# Mutations in a nanobody directed at ribosomal protein eL30

The target was large ribosomal subunit protein eL30 from a Candidatus Bathyarchaeota archaeon: MSTVEISRSILNAVRTGRVYIGSKSTLKSVMFRRVRLVILAENTPKDLADSISYYCKLAGIPIYIYKGSSIELGRVCGKPFPVSALGIRDPGDSNILELVSMELG

The starting binder was this nanobody, numbered sequentially along its chain: QVQLVESGGGLVQPGGSLRLSCAASGFTVINQIMYWVRQAPGKGPEWLSHMLGGDDTTKYTDSVKGRFTISRDNAKNTLYLQMNSLKPDDTAVYYCVALLTVPESRAYWGQGTQVTVSS

In silico complex, binder last:
Amino acid sequence: MSTVEISRSILNAVRTGRVYIGSKSTLKSVMFRRVRLVILAENTPKDLADSISYYCKLAGIPIYIYKGSSIELGRVCGKPFPVSALGIRDPGDSNILELVSMELG
Amino acid sequence: QVQLVESGGGLVQPGGSLRLSCAASGFTVINQIMYWVRQAPGKGPEWLSHMLGGDDTTKYTDSVKGRFTISRDNAKNTLYLQMNSLKPDDTAVYYCVALLTVPESRAYWGQGTQVTVSS
């Protein structure tokens, strides 16, 4: 499983699905149980990662750690800013849920 | 303890139908992302279909669209794959997969059930 394959799938999910981008939006979406999967950058600040992880565990929402920085994840999402976290509600046409399950299985 | 047990496989003629079942224990299928995956001899896994937790949202790979239907029975905590218009190329071991979070984010696989489509 290559980072390129996952990166393309994330962008496809952003374009065709329903995705919350950014740390505040993602945390809120987890607290309200609106998302199926959370993706964190490798360098997500510890306090934020711990908060998101706490609520994900309570809600039964899996977490995948993207193998790259928030700058790289931002570019993957097609954004001109760093992205420390995103929450996937609907993968759209992407196979992101399958690729992440392969990595986590 | 998390367990997934597939059943319903067997030998079937081309054009026939089978319904696979996946009995889940240790978690509730309604809340989890569930998948059907098959693996033919000498090939990598092919992710056929998923069903999202909490609603009826489903997705299928192109090779099975219109022929296979994923569903669940929440009262029986069971996931199903209805397979119609079966072809020899559908011969594979079929697995049920759940993406869970406890104790950590991990995909759990059943042991699989063999489907053989042959004259």

The site on the target comprised a helical stretch from Leu97 to Leu104, a loop from Gly60 to Pro62, and nearby strand residues Arg36 and Ile63. All structures and binding effects described here were computed, and none was measured.

## Gly53 to Asp and Asp55 to Tyr

The predictions flagged Gly53 to Asp with Asp55 to Tyr as probably binding far more loosely than the starting design. Both CDR2 residues had held target Arg36, Gly53 through a backbone hydrogen bond and Asp55 through a salt bridge. Tyrosine could not replace that charge, and aspartate may have strained the loop, but no reliable complex emerged to test either explanation.

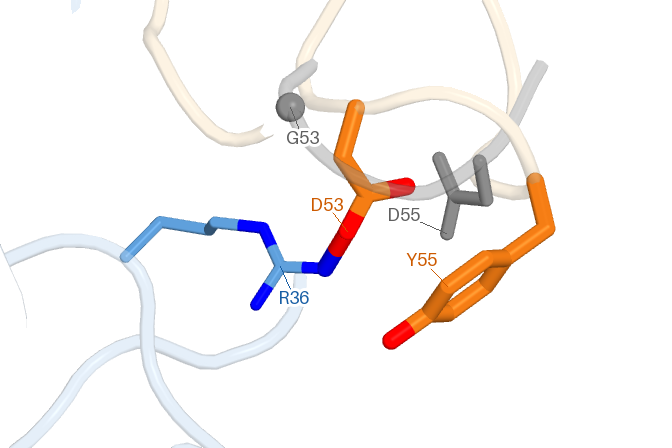
Gly53 to Asp and Asp55 to Tyr beside target Arg36, with old side chains gray, new ones orange and target residues blue. Only one of the repeated predictions is pictured each time, with dashes for its possible hydrogen bonds; the discussion ignores those that don't recur across predictions.

## Gln32 to Asn, Val102 to Leu and Pro103 to Ile

With Gln32 to Asn in CDR1 and Val102 to Leu and Pro103 to Ile in CDR3, binding was predicted to be better. Positions 32 and 103 still only grazed target Gly60 and Lys57, respectively, while position 102 lost its faint contact with Lys57. Binder Thr101 exchanged packing on target Gly60 and Ile61 for a hydrogen bond to the Ile61 backbone, suggesting a shift in the loop. All three mutations were carried forward, though none could be credited individually.

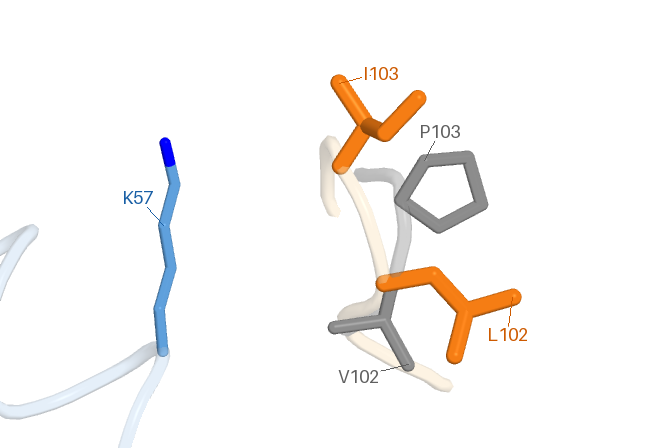
Val102 to Leu and Pro103 to Ile near target Lys57.

## Tyr35 to Arg

For this binder, Tyr35 to Arg was predicted to hinder binding severely. The CDR1 tyrosine had lain against target Leu97, Glu98 and Ser101 and hydrogen-bonded to the Leu97 backbone. Arginine gave no dependable docking, perhaps because a flexible, charged chain was a poor substitute for a flat ring, even beside a glutamate.

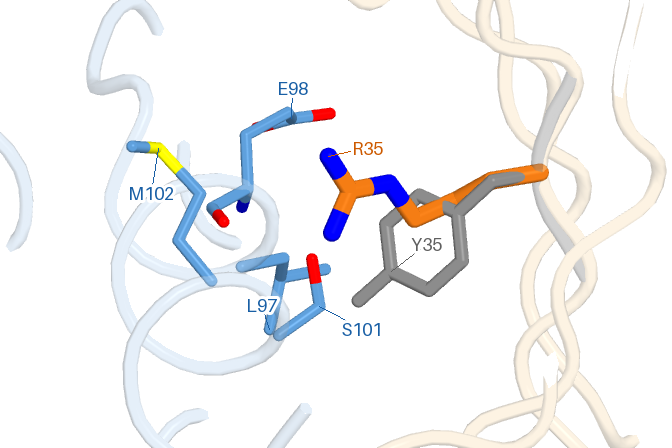
Tyr35 to Arg, overlaid on the earlier design's pose, with target Leu97, Glu98, Ser101 and Met102.

## Ala107 to Ser

Ala107 to Ser, placed in the best design so far, shifted predicted binding favorably. This CDR3 position kept its packing on target Ser101 and its backbone hydrogen bond with target Leu104, and added hydrogen bonds to the backbones of target Ser101 and Gly105. A small hydroxyl apparently suited the exposed backbone at the helix end. Binder Lys59 also gained a hydrogen bond to the target Gly92 backbone, and the mutation was retained.

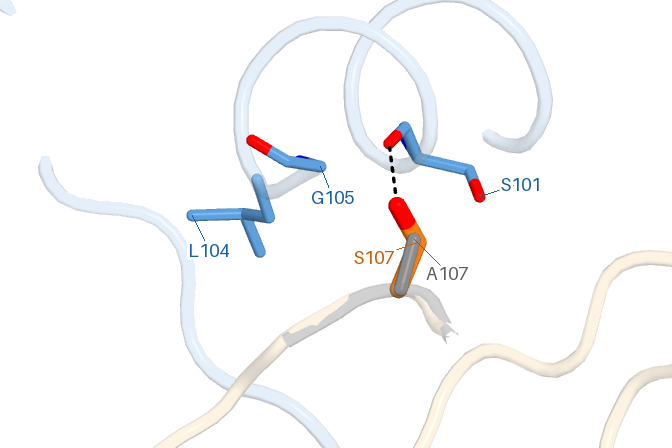
Ala107 to Ser with target Ser101, Leu104 and Gly105.

## Thr101 to Ser and Ile103 to Pro

Introduced together, Thr101 to Ser and Ile103 to Pro produced a computed gain in binding. Binder Ser101 packed along target Gly60, Ile61 and Pro62, where threonine had packed on Gly60 and hydrogen-bonded to the Ile61 backbone. The restored proline gave up a backbone hydrogen bond that Ile103 had been making to target Lys57, but binder Leu102 now rested against that lysine. The loop may have fitted more closely despite the lost bonds, and both mutations were kept.

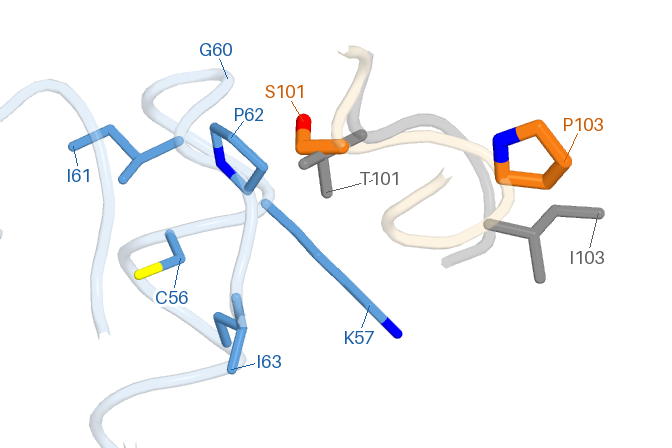
Thr101 to Ser and Ile103 to Pro with target Lys57 and Gly60 to Ile63.

## Ser105 to Ala and Ser107 to Ala

Ser105 to Ala with Ser107 to Ala rendered the modelled binder much less sticky than the best design so far. In CDR3, Ser105 had packed on target Pro62 and Ile63 and hydrogen-bonded to the Ile63 backbone, whereas alanine kept only the Pro62 contact. Position 107 lost its bonds to the target Ser101 and Gly105 backbones. Removing both hydroxyls probably loosened the loop at two points.

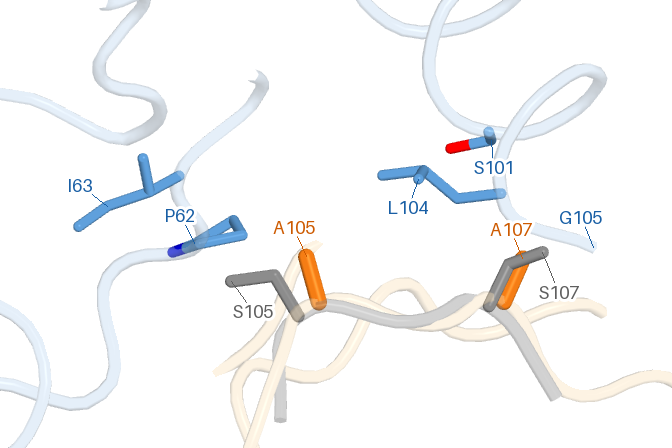
Ser105 to Ala and Ser107 to Ala with target Pro62, Ile63, Ser101, Leu104 and Gly105.

## Leu99 to Phe

Leu99 to Phe was flagged as probably looser in binding than the best design so far. The CDR3 leucine had packed on target Pro62, and phenylalanine additionally reached target Leu37, Val100, Ser101 and Leu104. These broader contacts did not explain the loss, although crowding by the rigid ring was possible.

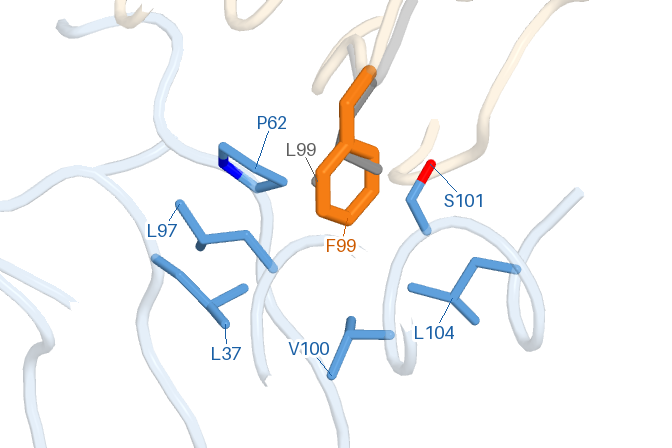
Leu99 to Phe among target Leu37, Pro62, Val100, Ser101 and Leu104.

## Tyr35 to His and Ser105 to Ile

With Tyr35 to His and Ser105 to Ile, binding was expected to be much poorer. Histidine packed on target Glu98 and Ser101 and hydrogen-bonded to the latter, but lost Leu97. Isoleucine touched target Ile63 without the serine's hydrogen bond or Pro62 contact. Binder Lys59 gained a salt bridge to target Glu98, while His50 lost its bond to that residue and Trp47 lost packing on the helix. The cost could not be divided between the two mutations.

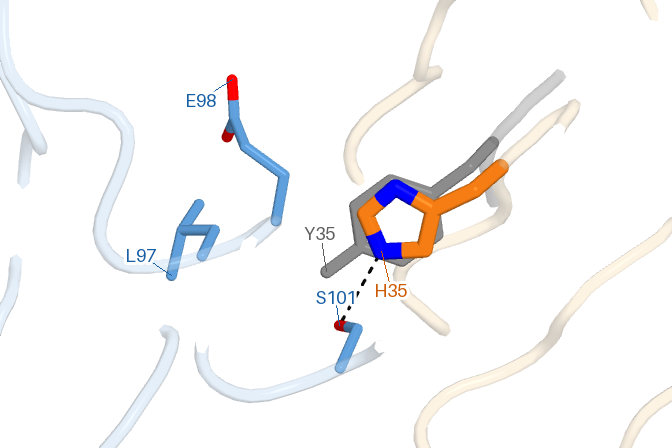
Tyr35 to His with target Leu97, Glu98 and Ser101.

## Tyr35 to Val

Tyr35 to Val greatly hindered predicted binding. Valine only brushed target Glu98 and Ser101 and lost both the packing and the hydrogen bond at Leu97. It was presumably too short to reach the helix, and new contacts from binder Val37, Trp47 and His50 did not compensate.

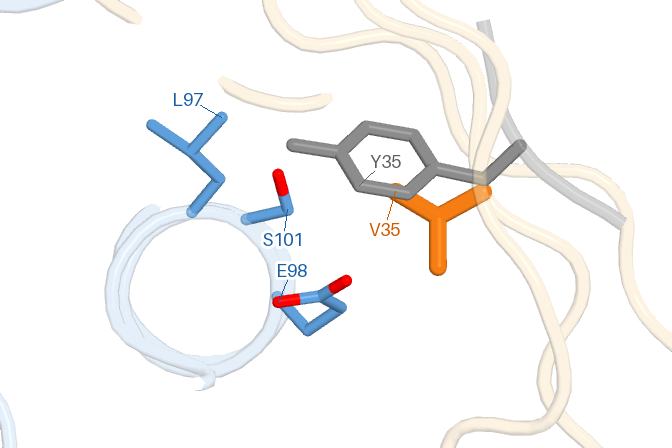
Tyr35 to Val with target Leu97, Glu98 and Ser101.

## Ile33 to Thr and Ser101 to Thr

Ile33 to Thr with Ser101 to Thr shifted computed binding sharply downward from the best design so far. The smaller, more polar residue at CDR1 position 33 no longer packed on target Leu97. Binder Thr101 kept the serine's contacts with target Gly60 to Pro62, but binder Ser105 lost packing on Ile63. Either the missing hydrophobic contact or a disturbed CDR3 could have been responsible.

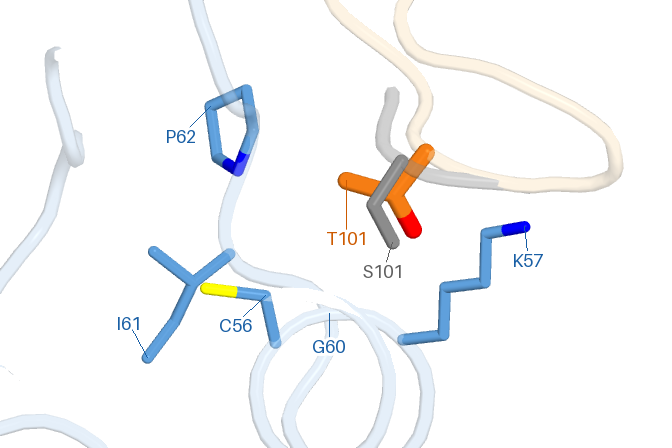
Binder Ser101 to Thr with target Lys57, Gly60, Ile61 and Pro62.

## Arg106 to Phe and Ser107 to Phe

Introducing Arg106 to Phe and Ser107 to Phe produced a large predicted loss of binding. Arg106 had made only glancing contact with target Leu104, whereas Ser107 had been hydrogen-bonded into the helix end. No credible complex was obtained. A ring at position 107 seemed the likelier obstacle, though it was not tested alone.

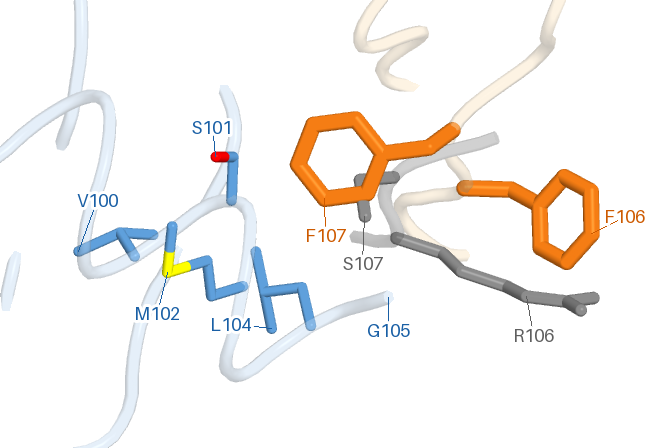
Arg106 to Phe and Ser107 to Phe with target Ser101, Leu104 and Gly105.

## Ser105 to Gly

Ser105 to Gly made the binder far less sticky in the predictions. Glycine lost the packing on target Pro62 and Ile63 and the hydrogen bond to the Ile63 backbone, merely skimming target Leu104. This single mutation suggested that the serine anchored CDR3, although glycine's flexibility may also have contributed.

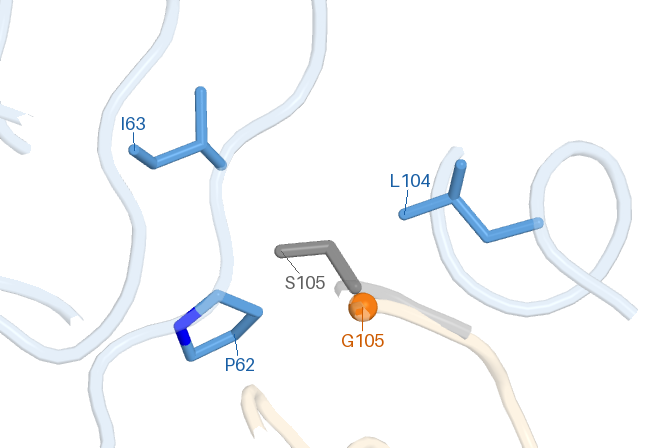
Ser105 to Gly with target Pro62, Ile63 and Leu104.

## Ser101 to Thr, Leu102 to Val and Glu104 to Ile

The combination of Ser101 to Thr, Leu102 to Val and Glu104 to Ile was flagged as probably binding far more loosely than the best design so far. Binder position 101 kept its contacts, and position 104 had no persistent partner before or after. The shorter Val102 largely withdrew from target Lys57, a modest change that hardly accounted for so large a loss.

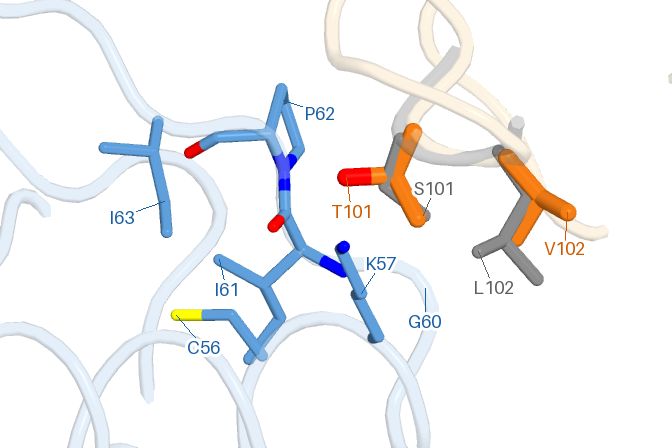
Binder Ser101 to Thr and Leu102 to Val with target Lys57 and Gly60 to Ile63.

## Ser101 to Pro

With binder Ser101 changed to Pro, binding was expected to be comparable, and the best design so far stayed unchanged. Proline packed on target Gly60, Ile61 and Pro62, as serine had. This position therefore seemed to depend on a compact fit more than on a hydroxyl.

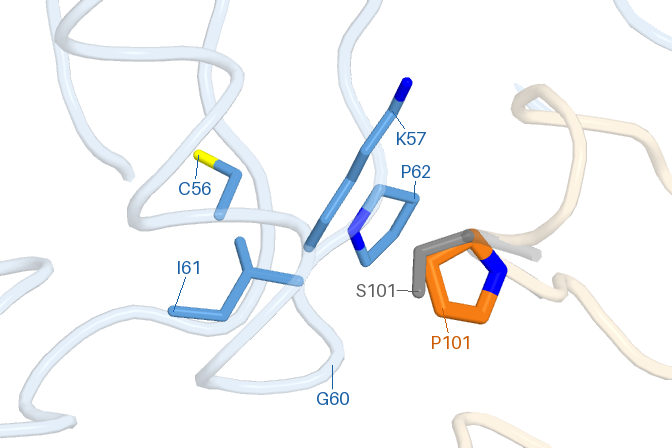
Binder Ser101 to Pro with target Gly60, Ile61 and Pro62.

## Ser105 to Pro

Ser105 to Pro hindered modelled binding, though less than glycine had. Proline lost the target Pro62 contact and the hydrogen bond to Ile63, but still packed on Ile63. That packing may have softened the loss, as may new contacts from binder Ile33 to target Arg36 and from binder Ser101 to the target Ile61 backbone.

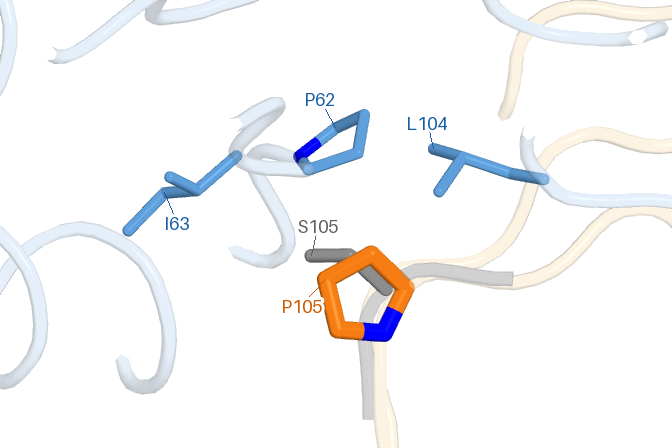
Ser105 to Pro with target Pro62, Ile63 and Leu104.

## Tyr35 to Pro

Placed in the best design so far, Tyr35 to Pro shifted predicted binding very unfavorably. Of the tyrosine's contacts, only a faint one with target Ser101 remained, although binder His50 now packed on target Leu97 and Glu98. Like the other replacements here, proline lacked the long ring and hydroxyl that apparently suited this helix.

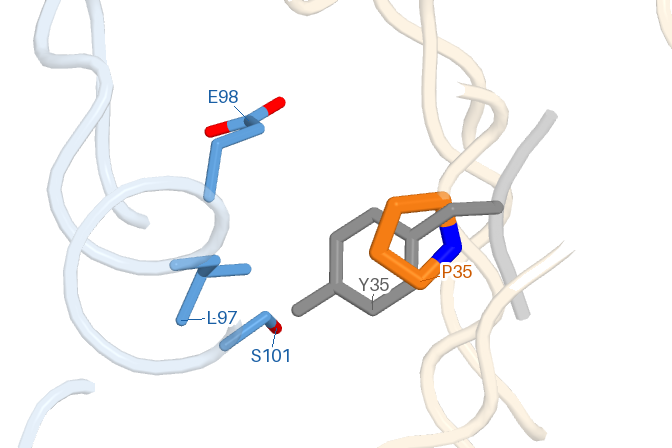
Tyr35 to Pro with target Leu97, Glu98 and Ser101.

## The best design and what the target favored

The best design carried Gln32 to Asn, Thr101 to Ser, Val102 to Leu and Ala107 to Ser. Its interface was modelled with confidence, and it was predicted to bind far better than the starting design.

Its sequence was: QVQLVESGGGLVQPGGSLRLSCAASGFTVINNIMYWVRQAPGKGPEWLSHMLGGDDTTKYTDSVKGRFTISRDNAKNTLYLQMNSLKPDDTAVYYCVALLSLPESRSYWGQGTQVTVSS

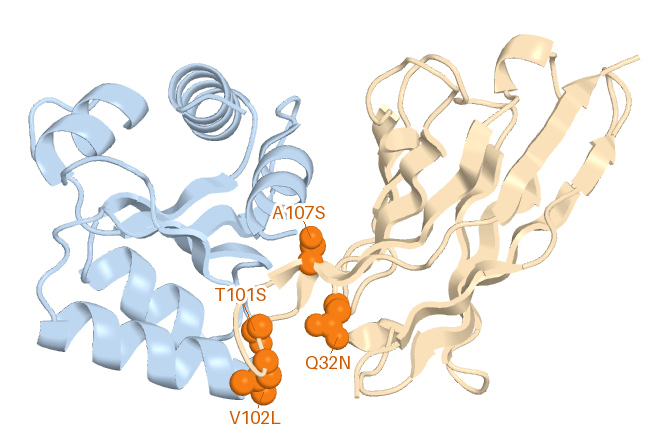
The final complex, with the target pale blue, the binder pale orange and side chains differing from the start as orange spheres.

Against the target helix, the predictions favored tyrosine at binder position 35, where it supplied both packing and a backbone hydrogen bond. In CDR3 they favored serines at 105 and 107, bonding to exposed target backbone, a compact serine or proline at 101, and leucine over phenylalanine at 99.

Evidence from combined mutations also supported keeping hydrophobic Ile33 against target Leu97, Leu102 against target Lys57, and Gly53 and acidic Asp55 beside target Arg36. Binder Pro45, Trp47, His50 and Lys59 contributed contacts but were never varied. Overall, the predictions argued against replacing Tyr35, removing the hydroxyls at 105 and 107, or adding aromatic bulk where CDR3 met the target.